Biochemist: Which surface of the target does the binder cover? The target is the probable 3-mercaptopyruvate sulfurtransferase Tum1 from Schizosaccharomyces pombe, and the design is an 81-residue minibinder.

Target: MFSVGKKISFILPIKGVLQKLKDNAQKTVLLDATWYLPTDTKNGKKEYLESRLPGAQYFDIDEAKDHKNPLPHMLPPADEFASYVGKLGIDRNTNVIIYDRKGFFSSPRVFWTFKVFGHEHVFLFPNAFNAWKTEGLELETGEPRTPKPVVYEGAKLNKDLVASFDDIVKVIESPDAAGVHIVDARAHERFLGNVPESRPGLASGHIPTSINIPFTETTAAGITAPKPEEDLEKVFSSHGLTDKSVPIITSCGSGVTASVLFAALKECGFKDVRVYDESWSGYGKRANEDSSLLATGP

Starting design: DLTEVEKYIIMAYWLFELAREYLEEGKYDRALQLVNLALKWAHRAHELSKKYGHTDLAEEAKRMIEEIEKLRQEIEDAMQS

Computed backbone of the complex, before any changes:
């Protein structure tokens, strides 16, 4: 018997969050994934320690990474991911609901990280603080809980969700045969190559064949929430992304905002979406030394 | 879909369970803060359910208040020892 079911969204409004908190069959953990650019004066961990959604744990993108790789925010090894989330009280059956203080900025990166390691019970809660206050719910202050560590079993990297530099090279060397869209989440002027990159040693421009969808085109009220699915579909279709079966690789500066596009594309039912984890931080170094890897302009 | 009474009951239960976890961790000030919030929400649920004539929800909220008060006493006892 074939089911014509409604799509189940992983992007939860507060009503959906409260329903998950009601469910006694599975443990739920709220994660604060607040992260700011290195040049920002704000610090997500300091803000978490001052206040949080009740019971929330902090997921530090800059701690849960490959410490042997000089590139920022690279995915950790599977066993280190398992150890990290196990210390937060998360096992494979835990419902994980992820928010960030900016609304819909760094939480998609953490969502993607869980999906990459095979955690299916993971959800996004955009605009969480505003939604929480609008419902009249209070924040937690003071010293946060320290959960009892658990064992996380079965973490394994899903290659279908991650693109490598070699994957990018295959696309640009044979663009017609590859049939893959590379989508750049960076601001338009960075894509064009009209402004220098903030990090030294990175070329200004973009991956040849890539298209630019600045991640802010997919968000509402600045970056506080994603656009509704109907409006997201219009954004993607206006950039030629209409066939939900065509493979997509998202890229940005360091993999954070590429994950915003990943979440928005998956919400719209795109079936094959990968994040290029190195993004411009790795690619831009290579493109600075090899002009065949670099495109500029529209 | 959730009524205001049901939202208050859910929140009271969630805060109650968190307060229990903090008590088990020995973080008594946090546990006390959370159990008092749980009680606040359970009283709101009780009052609103009575106002709207939701007899079953009013009884549920009343039982929740009793359970939350017992936990608060456990926390207060632990703080004195």
């Amino acid at each position: 018997m074939f089911s014509v079911g409604k799509k189940i969204s992983f992007i939860l409004p507060i009503k959906g969050v409260l329903q998950k908190l009601k469910d006694n069959a599975q443990k739920t953990v709220l994660l604060d994934a607040t992260w700011y650019l290195p040049t920002d004066t704000k610090n997500g961990k300091k803000e978490y320690l001052e206040s949080r959604l009740p019971g929330a744990q902090y997921f530090d993108i800059d701690e849960a990474k490959d410490h042997k790789n000089p590139l920022p925010h690279m995915l950790p090894p599977a066993d280190e991911f398992a150890s990290y989330v196990g210390k937060l009280g998360i096992d494979r059956n835990t419902n994980v609901i992820i928010y960030d203080r900016k609304g819909f900025f760094s939480s998609p990166r953490v969502f993607w990280t869980f999906k990459v390691f095979g955690h299916e019970h993971v959800f996004l809660f955009p605009n969480a603080f505003n939604a929480w206050k609008t419902e009249g719910l209070e924040l937690e202050t003071g010293e946060p809980r320290t959960p009892k560590p658990v064992v996380y079993e079965g973490a394994k990297l899903n290659k279908d969700l991650v693109a490598s530099f070699d994957d990018i090279v295959k696309v640009i060397e044979s663009p017609d045969a590859a049939g893959v869209h590379i989508v750049d989440a960076r601001a338009h002027e960075r894509f064009l190559g009209n402004v220098p990159e903030s990090r030294p040693g990175l070329a200004s421009g973009h991956i040849p064949t890539s298209i630019n969808i600045p991640f802010t085109e997919t968000t509402a009220a600045g970056i506080t929430a994603p656009k509704p699915e109907e409006d997201l579909e219009k954004v993607f279709s206006s950039h030629g992304l209409t066939d939900k079966s065509v493979p997509i690789i998202t890229s940005c500066g360091s993999g954070v905002t590429a994950s915003v596009l990943f979440a928005a594309l998956k919400e719209c039912g795109f079936k094959d979406v990968r994040v290029y984890d190195e993004s411009w931080s790795g690619y831009g170094k290579r493109a600075n030394e090899d002009s065949s890897l670099l495109a500029t302009g529209p | 879909d959730l009524t205001e009474v049901e939202k208050y009951i859910i929140m009271a239960y969630w805060l109650f369970e968190l307060a229990r976890e903090y008590l088990e961790e020995g973080k008594y000030d946090r546990a006390l803060q959370l159990v008092n919030l749980a009680l606040k929400w359970a009283h709101r649920a009780h009052e609103l359910s009575k106002k709207y004539g939701h007899t079953d929800l009013a009884e549920e909220a009343k039982r929740m208040i009793e359970e939350i008060e017992k936990l608060r006493q456990e926390i207060e006892d632990a703080m004195q020892s």

Structural biologist: The target patch spans two helices, bearing Leu18, Leu21, Lys22, Trp132 and Glu135, and loops around Pro54 and from Gly136 to Lys148. All the structures and binding outcomes we discuss are computed, and none is measured.

Biochemist: Assess whether swapping the binder's glutamate 6 to tryptophan and tryptophan 41 to tyrosine damages binding.

Structural biologist: They sit in the first and second helices, respectively, without assignable contacts because the starting design has no reliable placement. Predicted binding improves, making this the best design so far. Trp6 rests against the target's Lys22, and Tyr41 hydrogen-bonds to the backbone of the target's Glu138. Either could help anchor the binder.

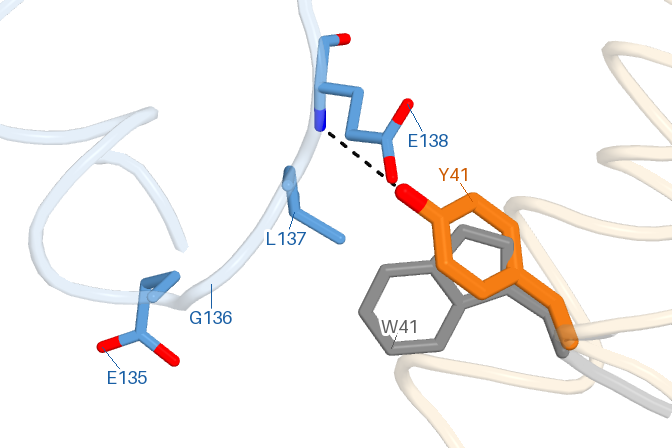
Tryptophan 41 to tyrosine, with the old side chain gray, the new one orange, and target residues Glu135, Gly136, Leu137 and Glu138 blue. Dashes in these pictures mark polar contacts in a single prediction; a bond that most other predictions lack is treated as absent in the text.

Biochemist: In your view, is tryptophan 6 to glutamate with methionine 11 to leucine a gain or a loss?

Structural biologist: Trp6 meets the target's Lys22, while Met11, on the same helix, nestles against the target's Leu18, Trp132 and Leu137. Seemingly a loss, as modelled. The mutant has no dependable pose. Leucine may fit that hydrophobic patch poorly, but I can't separate this from losing Trp6.

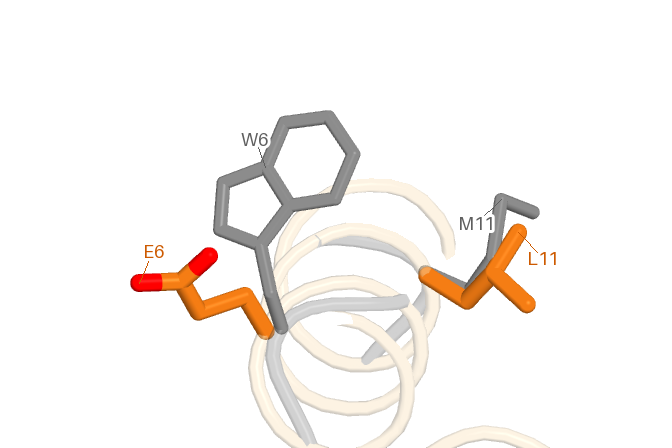
The binder's methionine 11 to leucine and tryptophan 6 to glutamate swaps.

Biochemist: Is glutamate 17 to aspartate an improvement over the best design so far?

Structural biologist: Glu17, in the first helix, has no lasting contact with the target. Yes, a large predicted improvement, and it carries forward. Asp17 has no steady partner either, so its contacts don't explain the gain. Elsewhere, binder Arg30 now hydrogen-bonds to the backbone of target Glu143 and binder Leu34 meets target Glu140, although binder Glu4 nears the like-charged target Glu135. Perhaps the binder settles differently.

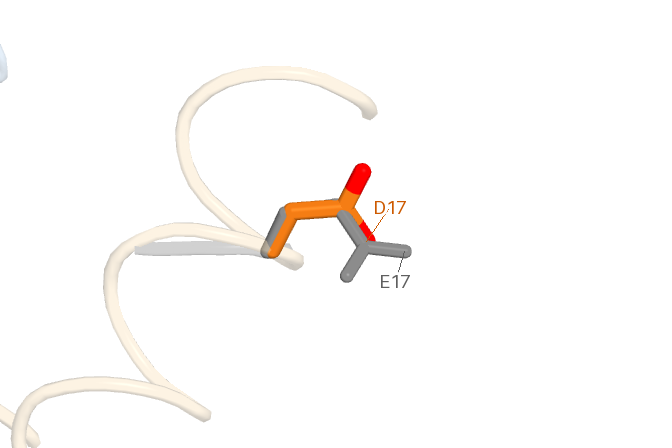
The binder's glutamate 17 to aspartate swap.

Biochemist: Tell me whether tryptophan 6 to glutamate, lysine 7 to arginine and aspartate 17 to glutamate leave binding better or worse.

Structural biologist: Trp6 lies on target Lys22, and Asp17 is unengaged. Lys7, in the first helix, touches the target's Leu18 and Leu137 and holds its Glu135 through packing, a salt bridge and a backbone hydrogen bond. Far worse, by prediction. Arg7 keeps the salt bridge but loses the hydrogen bond and the target's Leu137, and neither glutamate finds a steady partner. Lysine's shape may matter beyond its charge, though the other swaps could contribute.

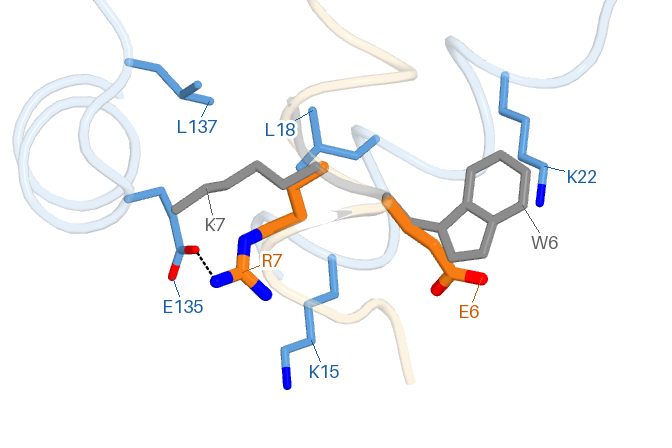
Lysine 7 to arginine and tryptophan 6 to glutamate, with target Lys15, Leu18, Lys22, Glu135 and Leu137.

Biochemist: Gain, loss or no change from threonine 3 to leucine, tryptophan 6 to glutamate and aspartate 17 to glutamate?

Structural biologist: Thr3, in the opening loop, grazes the target's Lys15, and positions 6 and 17 start as before. A predicted loss. Leu3 sits more fully against target Lys15, and binder Tyr13 reaches target Asn24. However, Glu6 only skims target Lys22, and packing disappears between binder Lys7 and target Glu135, and between binder Glu25 and target Arg145. Those losses may outweigh the gains.

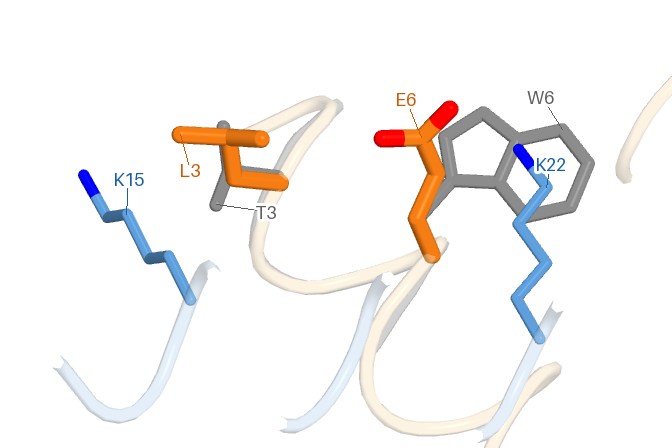
Threonine 3 to leucine and tryptophan 6 to glutamate, with target Lys15 and Lys22.

Biochemist: True or false: isoleucine 10 to methionine, with tryptophan 6 to glutamate and aspartate 17 to glutamate, weakens binding.

Structural biologist: Ile10, a helical turn beyond Trp6, presses against the target's Leu18, Leu21 and Lys22. True, it is predicted to be much weaker. No trustworthy pose remains. Compact, branched isoleucine may suit that helical surface better than flexible methionine, but this mutant doesn't isolate the swap.

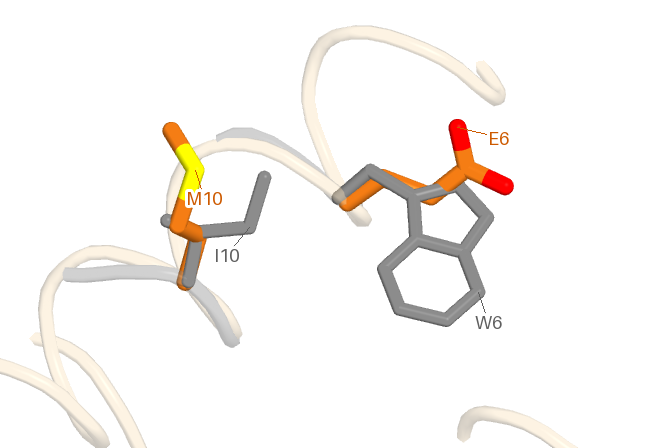
The binder's isoleucine 10 to methionine and tryptophan 6 to glutamate swaps.

Biochemist: Assess whether leucine 15 to phenylalanine, again with tryptophan 6 to glutamate and aspartate 17 to glutamate, damages binding.

Structural biologist: Leu15, in the first helix, rests on the target's Pro54. It does; modelled binding suffers. Phe15 keeps that contact, and the glutamates stay unengaged. The target's Leu18 gains binder Leu2 but loses binder Met11, while binder Leu37 leaves target Glu138. The larger ring may shift the interface, though the accompanying swaps could too.

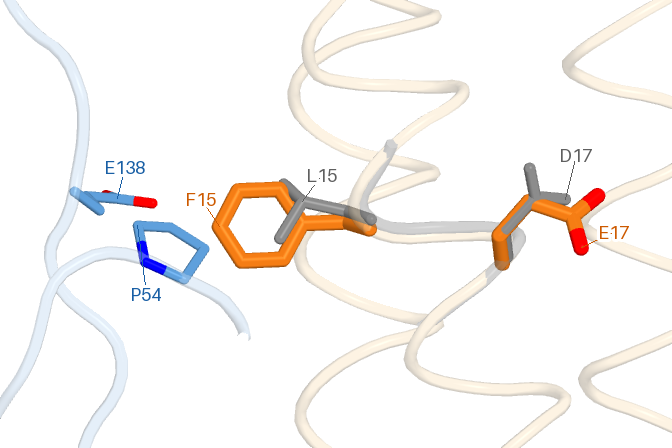
Leucine 15 to phenylalanine and aspartate 17 to glutamate, with target Pro54 and Glu138.

Biochemist: Would you call tryptophan 14 to leucine, leucine 18 to asparagine and glutamate 25 to leucine a gain or a loss?

Structural biologist: All lie along the binder's first helix. Trp14 touches target Leu21 and Thr28 and hydrogen-bonds to the backbone of target Pro54. The binder's Leu18 covers target Pro54, Gly55 and Arg145. Glu25 meets target Arg145 and Thr146, hydrogen-bonding to the latter's backbone. Seemingly a large loss, with no convincing placement predicted. Leucine side chains cannot supply either hydrogen bond, and asparagine makes a hydrophobic contact polar, so any of the three could be responsible.

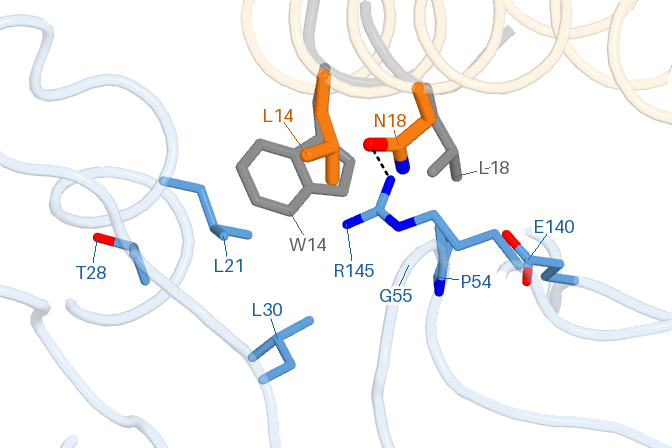
Leucine 18 to asparagine and tryptophan 14 to leucine, with target residues including Leu21, Thr28, Pro54, Gly55 and Arg145.

Biochemist: Does tyrosine 13 to leucine, with tryptophan 6 to glutamate and aspartate 17 to glutamate, improve on the best design so far?

Structural biologist: Of these first-helix residues, only Trp6 has a steady partner, the target's Lys22. Yes, a slight predicted improvement, and all three swaps are kept. Leu13 just brushes the target's Asn24, and neither glutamate engages, so the contacts explain little. Evidently the binder can do without Trp6 and Asp17 in this setting.

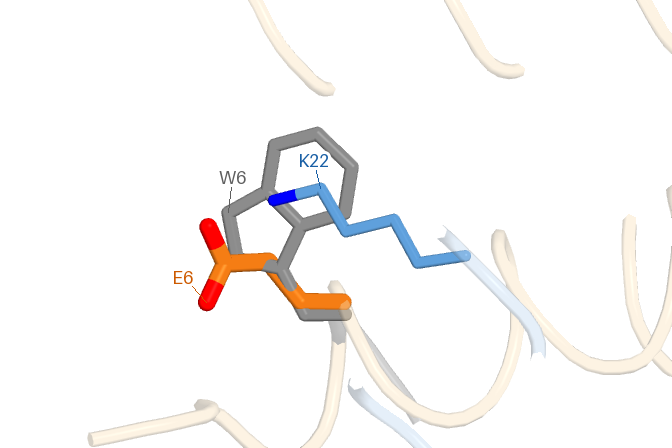
Tryptophan 6 to glutamate, with target Lys22.

Biochemist: Tell me whether leucine 13 to tyrosine with glutamate 17 to aspartate leaves binding better or worse.

Structural biologist: Leu13 has that faint contact with target Asn24, and Glu17 has nothing steady. Probably worse, though the prediction is uncertain. Neither replacement holds on to the target. Aspartate's earlier benefit may depend on its neighbours, or be offset by losing Leu13.

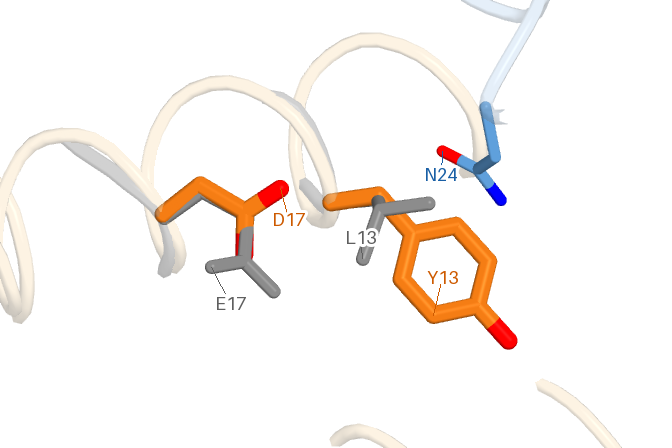
Leucine 13 to tyrosine and glutamate 17 to aspartate, with target Asn24.

Biochemist: Gain, loss or no change from leucine 13 to tyrosine with glutamate 17 to glutamine?

Structural biologist: Again, Leu13 starts by grazing target Asn24, with Glu17 unpartnered. A computed loss. Tyr13 grazes the same residue and Gln17 stays free, so the contacts offer no explanation. Both mutants restoring tyrosine hint that leucine is preferable, but neither changes position 13 alone.

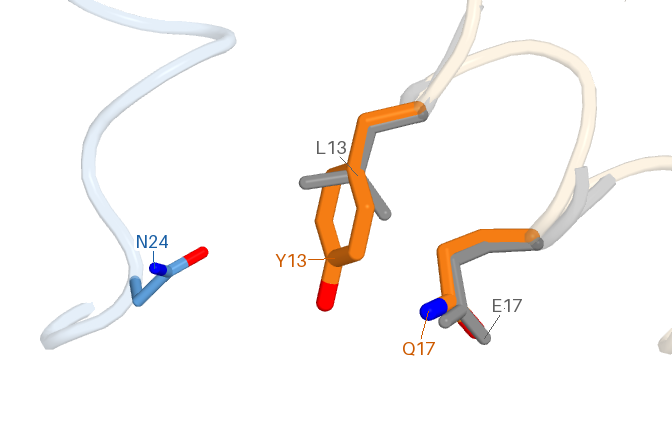
Leucine 13 to tyrosine and glutamate 17 to glutamine, with target Asn24.

Biochemist: True or false: arginine 20 to glutamate with leucine 34 to methionine makes a weaker binder.

Structural biologist: Arg20, in the first helix, has no persistent target contact, and Leu34, in the second, now only skims target Glu140. True, predicted binding weakens. Met34 settles against that glutamate, binder Lys27 meets target Glu143, and binder Gln33 hydrogen-bonds to target Thr141. But binder Ile10 loses target Leu18, and the binder's Leu18 and Glu25 lose target Arg145. Glu20 has no steady partner, so any harm from reversing the charge is presumably indirect.

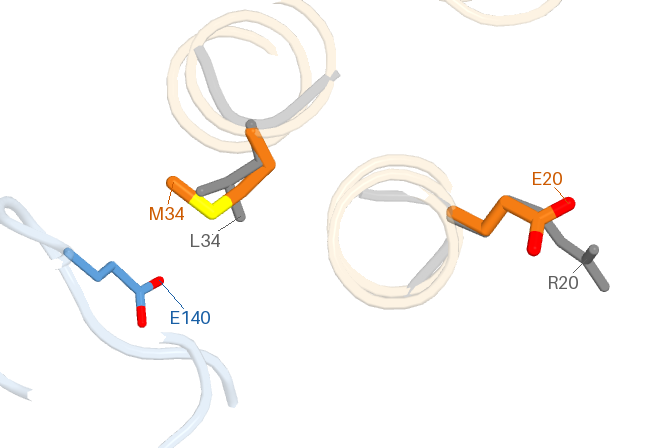
Leucine 34 to methionine and arginine 20 to glutamate, with target Glu140.

Biochemist: Assess whether leucine 34 to methionine with valine 35 to isoleucine damages binding.

Structural biologist: Leu34 skims target Glu140, and its neighbour Val35 has no regular target contact. It doesn't; predicted binding improves slightly, and both swaps stay. Met34 again lies against target Glu140, and binder Lys27 against target Glu143, although binder Leu18 loses target Arg145. Methionine's reach may help, but it also appears in the previous, weaker mutant, and Ile35 could contribute without touching the target.

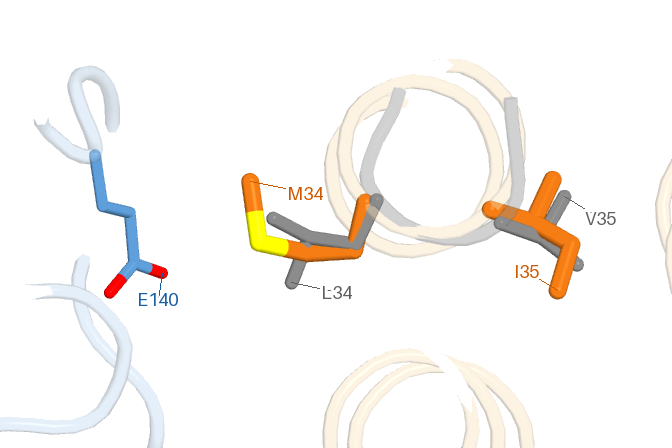
Leucine 34 to methionine and valine 35 to isoleucine, with target Glu140.

Biochemist: In your view, is methionine 11 to valine a gain or a loss?

Structural biologist: Met11 spans the target's Leu18, Trp132 and Leu137. Seemingly neither; the prediction is a wash, so methionine stays. The shorter Val11 reaches only target Leu137, which binder Lys7 lets go, and binder Tyr22 loses packing against target Glu140. Perhaps in compensation, binder Leu18 regains target Arg145, and binder Glu4 moves away from the like-charged target Glu135.

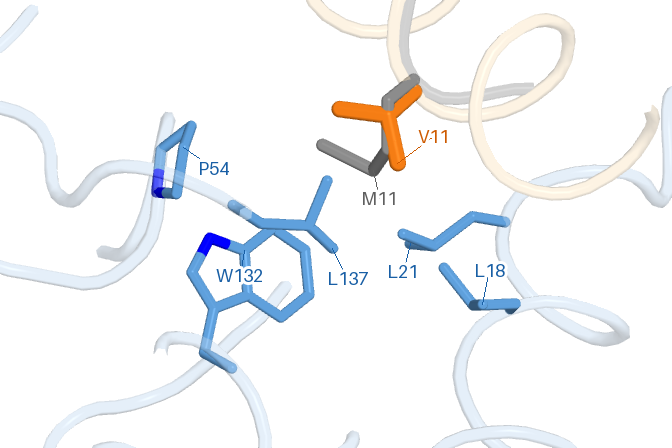
Methionine 11 to valine, with target Leu18, Leu21, Pro54, Trp132 and Leu137.

Biochemist: Which design is best overall?

Structural biologist: The one carrying tyrosine 13 to leucine, leucine 34 to methionine, valine 35 to isoleucine and tryptophan 41 to tyrosine. It is predicted to bind far better than the start, with a confidently modelled interface.

Final design: DLTEVEKYIIMALWLFELAREYLEEGKYDRALQMINLALKYAHRAHELSKKYGHTDLAEEAKRMIEEIEKLRQEIEDAMQS

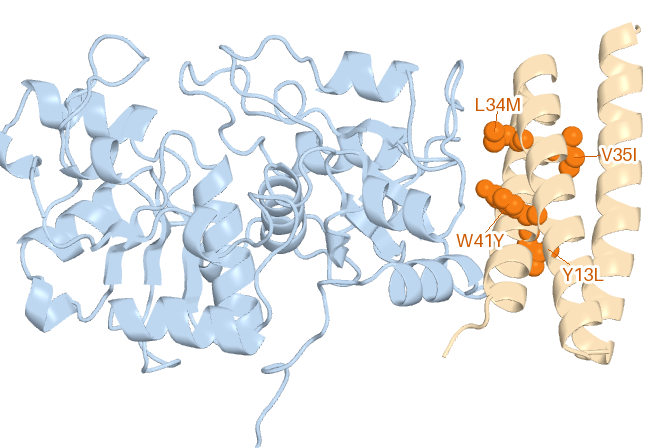
The whole final complex, with the target pale blue, the binder pale orange and side chains that differ from the start as orange spheres.

Biochemist: What does this target want from a binder?

Structural biologist: The predictions favor a hydrophobic stripe of binder Ile10, Met11, Trp14, Leu15 and Leu18 over the target's Leu18, Leu21, Pro54 and Leu137, with valine tolerated at position 11. On the second helix, they favor Tyr41 hydrogen-bonding to the backbone of target Glu138, and perhaps Met34 against target Glu140.

Complementary charges surround this core. The binder's Lys7, Lys27, Arg30 and Lys40 pair with the target's Glu135, Glu143, Glu140 and Glu138, respectively, and binder Glu21 and Glu24 with target Arg145 and Lys148. Binder Tyr22 and Glu25 add hydrogen bonds to that target loop, though most of these polar positions go untested.

The predictions argue against shrinking binder Trp14, making its Leu18 polar or its Glu25 hydrophobic, and against arginine at 7, methionine at 10, phenylalanine at 15 or glutamate at 20. Each warning comes from combined swaps, so the safest reading is to preserve the hydrophobic stripe and the polar contacts around it.